Student: The target is a beta/gamma crystallin from Edaphobacter modestus, or possibly one domain of it: MRRGSLLFLSVILLGAKQQPAHYPLPKSADITIGQPQWKQGDIDADSCRQYHLTPEQIRKQFRTYRLLSPGDVHDSYTVFQCWINGTVKVAGKTFTWESRPGNLMETNWPDGAKKMLGGKPSGELKD

The starting design is a 64-residue minibinder: METKKEIYRAISEYFKERGMKGEASYYLLFAESPDSDDEEFEEVIESFRFNPPEDFEEFLRLLQ

This is the structural model for those sequences.
């Protein structure tokens, strides 16, 4: 048998949907922002009391934070003991979020399933 | 605009048929919201254009 060529097997990588999706809010979304909260007995209560979010910051978080696994949160983020709870209302449905310093958010937007979103890891925090 | 909402519903159905519930819900919420302006429509559709469905090639022509 005189086959001098070996067909090289091409590996086709179908990478669609491999990157974490982020879910920007519609412009029509109605954002409600609660009061800052903190863990009882935390020595940083005065700093937590000054924690503040605007609707623009919330829209930016939904636009720019990426989906995190539990391992991502554990390995790369500081979970501050301050947070603000809020909601977004879209198409008559209400979704919840909890935003923390250190670029972390927990939310059930847009499908009702709980998820963690994050921006730059805490060591790069200033926005 | 009915055309933008029809496009959102079609994208939602595409993902729903593939078991991608998060994406399906997301696009359905836009279809059920007040009409997107052109800027919002372009932004929301941009991620879909980077992962076009093979089965909806004619659909891409509607997005222009």
């Amino acid at each position: 048998m005189r086959r001098g060529s070996l067909l090289f097997l091409s590996v086709i990588l179908l990478g669609a949907k491999q990157q974490p999706a982020h879910y920007p809010l519609p412009k029509s979304a109605d954002i409600t922002i609660g009061q800052p909260q903190w863990k009882q007995g935390d020595i940083d209560a005065d700093s937590c009391r000054q924690y503040h979010l605007t609707p623009e910051q919330i829209r930016k978080q939904f636009r720019t934070y990426r989906l995190l696994s539990p391992g991502d949160v554990h390995d790369s983020y500081t979970v501050f003991q301050c947070w603000i709870n809020g909601t977004v209302k879209v198409a008559g449905k209400t979704f919840t979020w909890e935003s923390r310093p250190g670029n972390l958010m927990e939310t059930n937007w847009p499908d009702g399933a709980k998820k963690m979103l994050g921006g730059k890891p805490s060591g790069e925090l200033k926005d | 605009m009915e055309t933008k909402k029809e496009i959102y519903r079609a994208i939602s159905e595409y993902f729903k048929e593939r078991g991608m519930k998060g994406e399906a819900s997301y696009y359905l919420l836009f279809a059920e919201s007040p009409d997107s302006d052109d800027e919002e429509f372009e932004e929301v559709i941009e991620s879909f254009r980077f992962n076009p469905p093979e089965d909806f090639e004619e659909f891409l022509r509607l997005l222009q």

How does it sit on the target?

Tutor: All structures and binding effects here are inferred by computation, not observed. On the binder's second helix, Tyr26 and Leu29 meet a hydrophobic patch around target Trp109 and Pro110, while Phe30 rests on target Pro26. The binder's Asp37, in a loop, and Glu39 and Glu40, on the third helix, gather around target Lys27.

Student: Binder Leu29 lies against target Val90, Phe95, Trp109 and Pro110. What does Leu29Asp do?

Tutor: Predicted affinity falls sharply, and no reliable pose emerges. A carboxylate probably pays heavily for giving up water among these nonpolar side chains.

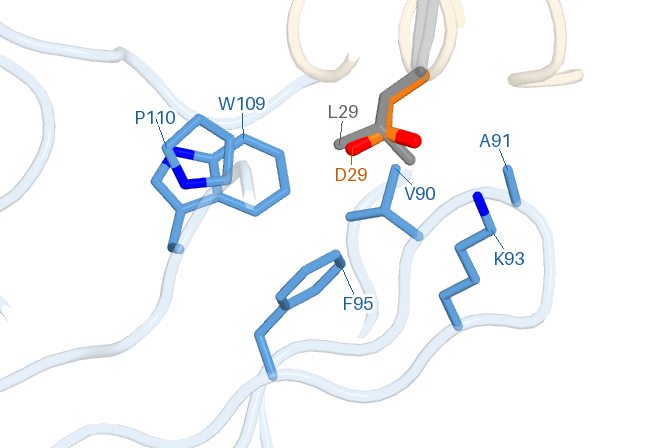
Leu29Asp is overlaid on the earlier pose near target Val90, Phe95 and Trp109, with the old side chain gray, the new one orange and target residues blue. Dashes in these pictures mark polar contacts in a single prediction; a bond that most other predictions lack is treated as absent in the text.

Student: What about Leu29Ala at that patch, with Phe30Leu replacing the ring on target Pro26?

Tutor: The calculation strongly disfavors the pair and cannot place the binder with confidence. Lost hydrophobic surface may be responsible, but neither swap is isolated.

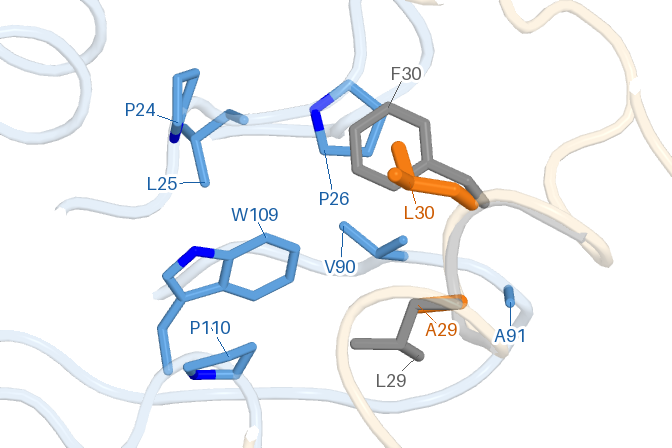
Leu29Ala and Phe30Leu are overlaid on the earlier pose near target Pro26, Val90 and Trp109.

Student: Binder Tyr26 touches target Tyr23, Pro24, Trp109 and Pro110, and hydrogen-bonds to the Pro24 backbone. What if Tyr26Leu comes with Met20Asp, at a loop position without steady target contact?

Tutor: That is predicted to diminish binding greatly, leaving the pose uncertain. Short, branched leucine may fit the site poorly, though the loop swap could also disturb the binder.

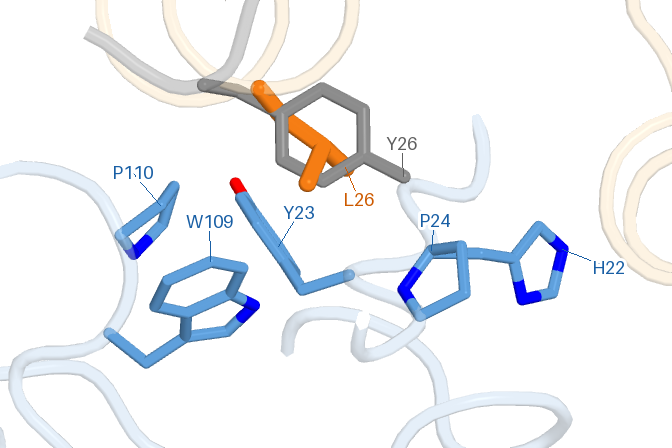
Tyr26Leu is shown among target Tyr23, Pro24, Trp109 and Pro110.

Student: And Phe30Asp alone, where the binder covers target Pro26?

Tutor: It is computed to be very unfavorable, with no dependable pose. Aromatic rings stack well on proline, and a small charged group is probably a poor substitute.

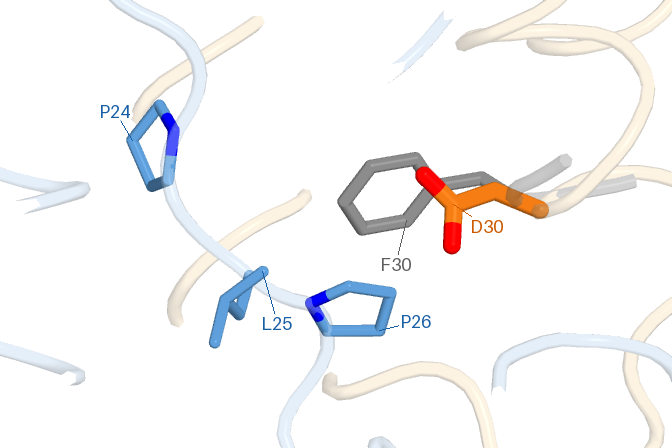
Phe30Asp is overlaid on the earlier pose beside target Pro24, Leu25 and Pro26.

Student: In the binder's loops, Ser33 grazes target Pro26, Ser28, Val90 and Ala91, and Pro52 has no steady partner. How do Ser33Ala and Pro52His fare?

Tutor: Predicted affinity rises, making this the current lead. Ala33 only brushes target Ser28 and Ala91, and His52 target Tyr23. The binder shifts, however: its Glu23 gains a hydrogen bond to target Tyr23 and its Phe30 reaches target Leu25, while its Ser25 and Leu29 ease off target Asp111 and Pro110, respectively. The gain may come from that repositioning.

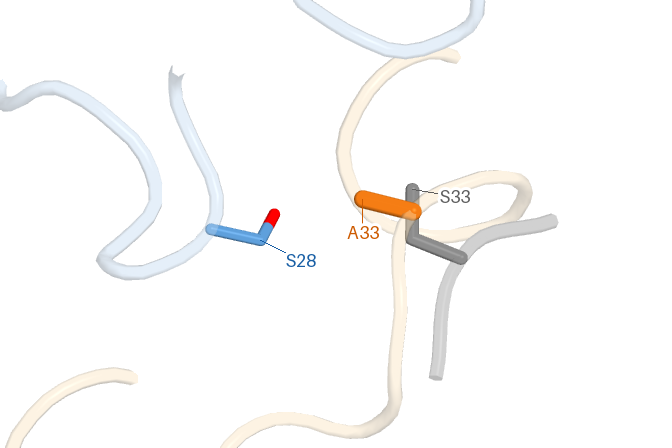
Ser33Ala is shown beside target Ser28, with the old binder overlaid on the new pose.

Student: Binder Glu39 forms a salt bridge with target Lys27, while Glu40 touches target Pro26 and hydrogen-bonds to the lysine's backbone. What happens with Glu39Asp and Glu40Arg?

Tutor: Predicted affinity drops far below the current lead's, and the pose is unresolved. A positive arginine beside the lysine is the likelier culprit, though this pair cannot establish that.

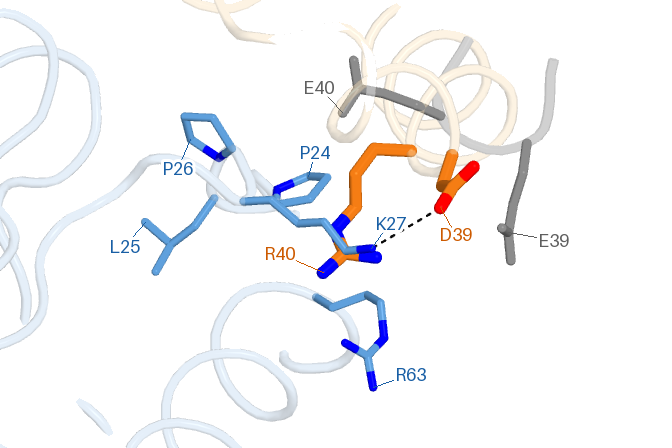
Glu39Asp and Glu40Arg are shown near target Pro26, Lys27 and Arg63.

Student: Binder Asp37 also forms a salt bridge with target Lys27. Suppose Asp37Gln accompanies Leu29Phe, at the position touching target Val90, Phe95 and Trp109?

Tutor: The design is heavily disfavored by the calculation. Phe29 keeps those partners, but Gln37 has no steady contact, and the shifted binder loses contacts with target Ala21 and His22. Either the missing charge or the added bulk could be responsible.

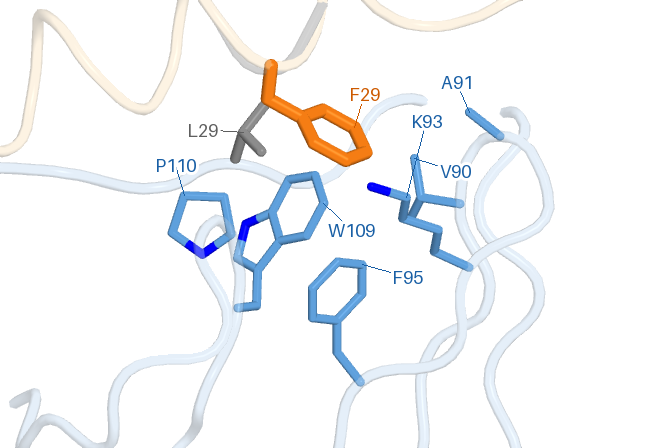
Leu29Phe is shown against target Val90, Phe95 and Trp109 in the new pose.

Student: Ser47, on the binder's third helix, hydrogen-bonds to the backbone of target His22. What does Ser47Ala give?

Tutor: It is predicted to boost binding and joins the current lead. Ala47 sits lightly against target His22 and Pro24, so the contacts don't explain the gain. Alanine's preference for helices might.

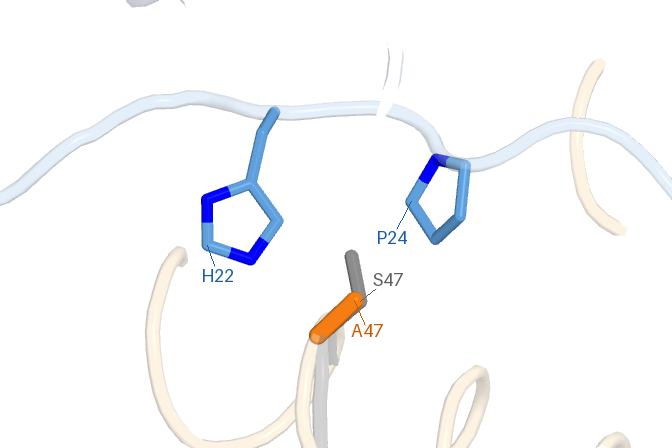
Ser47Ala is shown beside target His22 and Pro24 in the new pose.

Student: Binder Glu40 holds target Pro26 and Lys27, and binder Glu43 lies against target Pro24 and Arg63. How about Glu40Leu with Glu43Leu?

Tutor: Predicted affinity falls steeply, with no convincing placement. Leucine side chains offer neither hydrogen bonds nor negative charge, which probably suits this basic part of the target poorly.

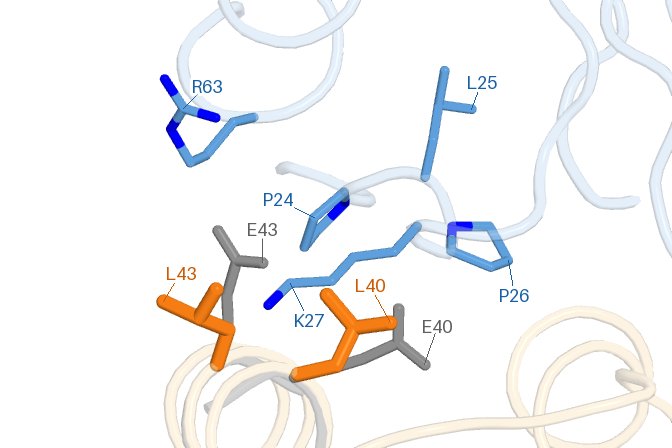
Glu40Leu and Glu43Leu are overlaid on the earlier pose near target Pro24, Lys27 and Arg63.

Student: Binder Ser25 now only skims target Pro110 and Asp111, while binder Tyr26 still hydrogen-bonds to target Pro24. What comes of Ser25Glu with Tyr26Phe?

Tutor: The calculation favors them, and both enter the current lead. Glu25 forms a salt bridge with target Lys93 and touches target Asp111. Phe26 lacks the hydrogen bond but nestles among target Tyr23, Pro24, Trp109 and Pro110. The pose shifts, taking binder Phe50 off target Gln19. The new charge pair plausibly outweighs the losses, though either swap could supply the gain.

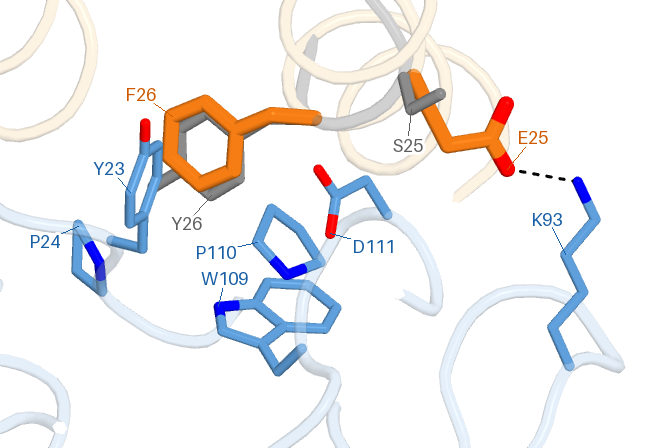
Ser25Glu and Tyr26Phe are shown with target Tyr23, Pro24, Lys93, Trp109 and Asp111.

Student: What about Glu39Asp by itself, shortening one of the acids paired with target Lys27?

Tutor: Predicted affinity is about unchanged, so the current lead keeps Glu39. Asp39 scarcely reaches the lysine, suggesting that this bridge is dispensable and that Glu40Arg drove the earlier loss.

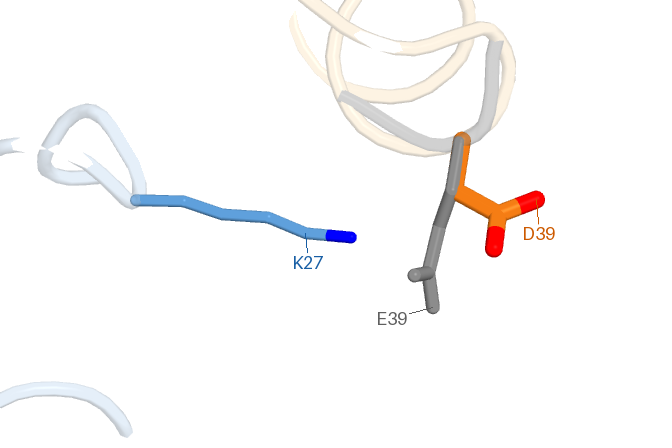
Glu39Asp is shown beside target Lys27 in the new pose.

Student: Binder Ala33 lightly meets target Pro26, Ser28, Val90 and Ala91, and binder Asp37 bridges to target Lys27. What do Ala33Arg and Asp37Glu do?

Tutor: Together they are computed to be highly unfavorable, and no trustworthy pose remains. Arginine may crowd the loop against the target, or the longer acid may misplace its charge.

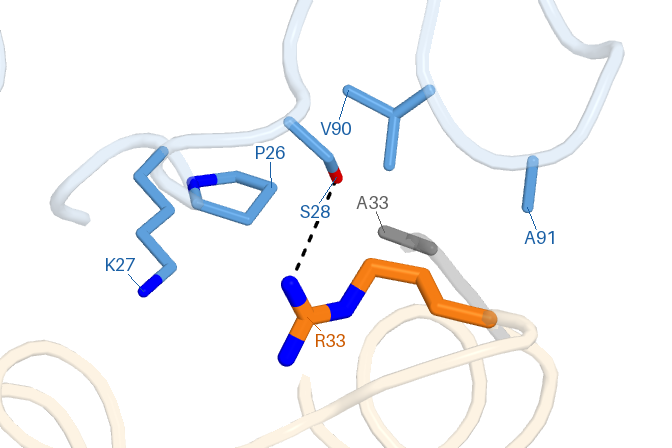
Ala33Arg is shown near target Pro26, Ser28, Val90 and Ala91.

Student: Binder Glu23 hydrogen-bonds to target Tyr23. What if Glu23Asp is combined with Glu39Tyr, at the bridge to target Lys27?

Tutor: A large fall in predicted affinity follows. The pose moves, and both new side chains only graze those partners. Aspartate may be too short for the hydrogen bond, though the bulky tyrosine could contribute too.

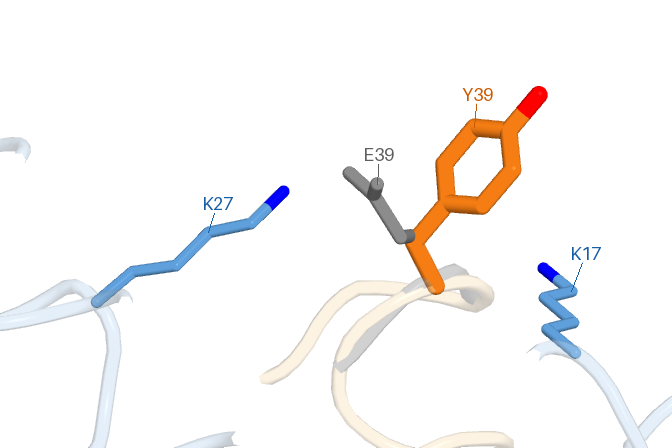
Glu39Tyr is shown with target Lys17 and Lys27 in the new pose.

Student: On the binder's second helix, Gly22 hardly contacts target Asp111, and Phe26 fills the site by target Trp109. How do Gly22Phe and Phe26His compare?

Tutor: They are predicted to diminish binding substantially. Phe22 reaches target Tyr23, Pro110, Asp111 and Lys115, and His26 keeps the old ring's neighbors while hydrogen-bonding to the target Pro24 backbone. But the binder shifts, losing its Glu23 hydrogen bond and contacts made by its Glu43 and Asn51. Those losses, or burial of a polar ring, may outweigh the additions.

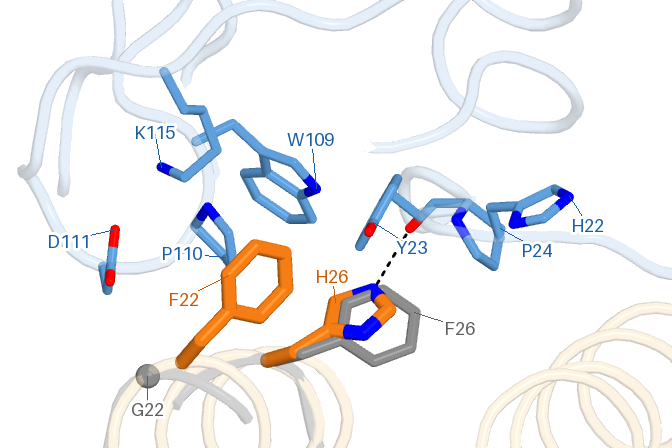
Gly22Phe and Phe26His are shown with target Tyr23, Pro24, Pro110, Asp111 and Lys115 in the new pose.

Student: And Leu29Met in the hydrophobic patch, with Glu43Asp where the binder meets target Pro24 and Arg63?

Tutor: This design is disfavored by the calculation. Met29 keeps target Val90, Phe95 and Trp109 but trades Pro110 for Lys93, while Asp43 retains only a faint contact with target Arg63. The acid's shorter reach or methionine's different fit could explain it.

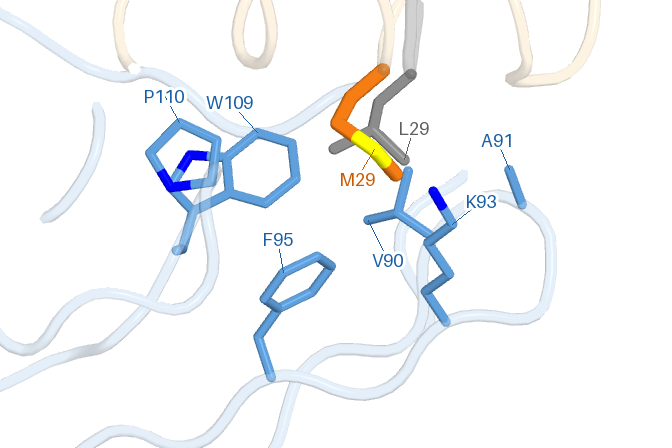
Leu29Met is shown among target Val90, Lys93, Phe95, Trp109 and Pro110.

Student: What of Phe26Asp, at the binder's ring beside target Trp109, with Glu40Pro, at its hydrogen bond to target Lys27?

Tutor: Predicted affinity plunges, and the binder has no reliable placement. Burying a charge is probably costly, and proline removes the hydrogen-bonding side chain and may distort the helix.

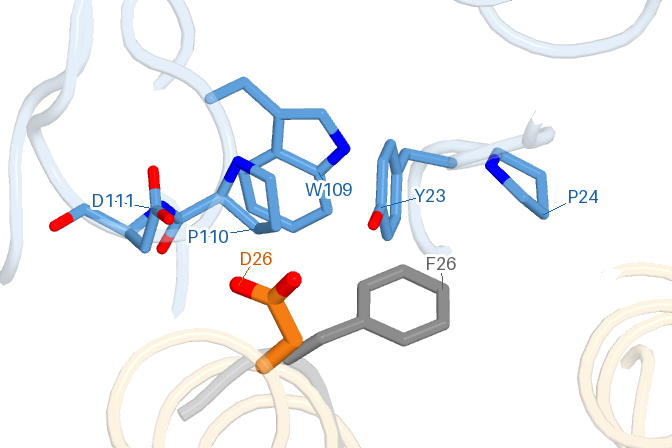
Phe26Asp is overlaid on the earlier pose among target Tyr23, Pro24, Trp109 and Pro110.

Student: Binder Phe26 and Leu29 both touch target Trp109 and Pro110. What happens with Phe26Met and Leu29Gly?

Tutor: Predicted affinity holds roughly level, and the current lead stays. Met26 keeps the ring's partners, while Gly29 merely brushes target Val90 and Ala91. The binder resettles, its Glu25, Phe30 and Phe50 gaining contacts as its Asp37, Glu40 and Glu43 lose some. That may compensate for the leucine, though the contacts don't fully explain the tolerance.

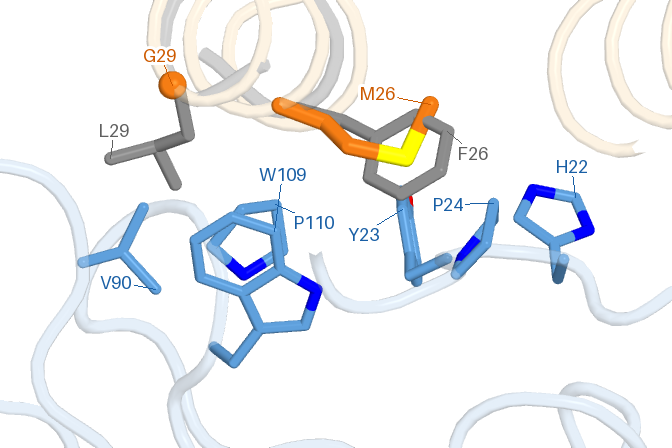
Phe26Met and Leu29Gly are shown with target Tyr23, Val90, Trp109 and Pro110 in the new pose.

Student: Binder Glu23 both leans on target Tyr23 and hydrogen-bonds to it. What does Glu23Gly do?

Tutor: Predicted affinity falls. Gly23 makes little contact with the tyrosine, and the shifted binder exchanges several contacts, losing the one between its Phe30 and target Leu25. The missing hydrogen bond probably matters, and glycine may also loosen the helix.

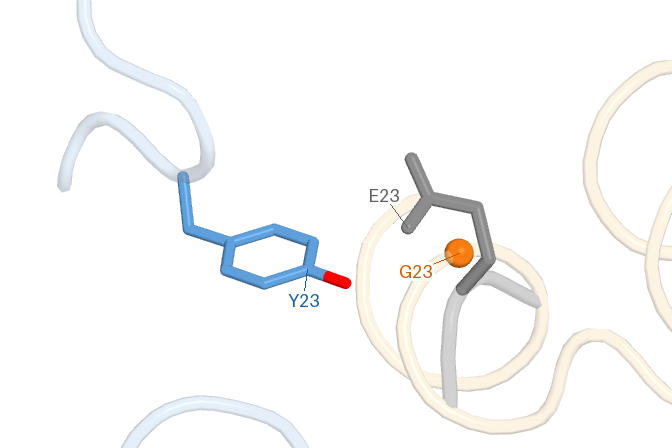
Glu23Gly is shown beside target Tyr23 in the new pose.

Student: Which design comes out best overall?

Tutor: The one carrying Ser25Glu, Tyr26Phe, Ser33Ala, Ser47Ala and Pro52His, which the calculation favors far above the start: METKKEIYRAISEYFKERGMKGEAEFYLLFAEAPDSDDEEFEEVIEAFRFNHPEDFEEFLRLLQ

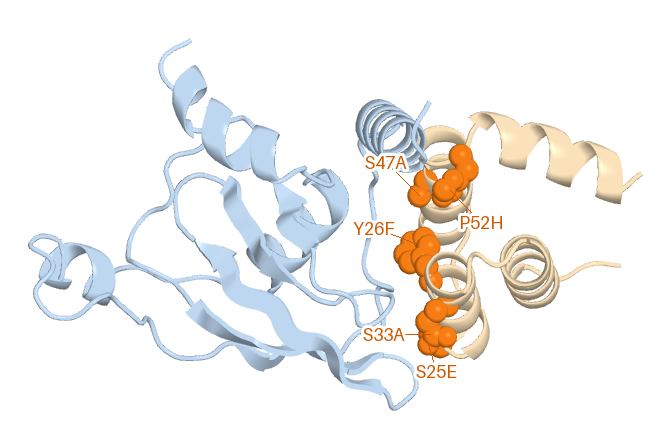
The final complex shows the target in pale blue and the binder in pale orange, with side chains changed from the start as orange spheres.

Student: So what does this target want from a binder?

Tutor: The predictions favor a nonpolar center, with binder Phe26 and Leu29 around target Trp109 and Pro110, and binder Phe30 on target Leu25 and Pro26. Methionine at 26 with glycine at 29 is a tolerated alternative. Around that center they favor acids with the reach to meet their partners: Glu23 at target Tyr23, Glu25 at target Lys93, Asp37 and Glu40 at target Lys27, and Glu43 near target Arg63, though much of that evidence comes from paired swaps. Alanine suits binder position 47, and the Glu39 salt bridge appears optional. The predictions disfavor charge in the center, and generally disfavor designs that shorten, neutralize or reverse the other acids.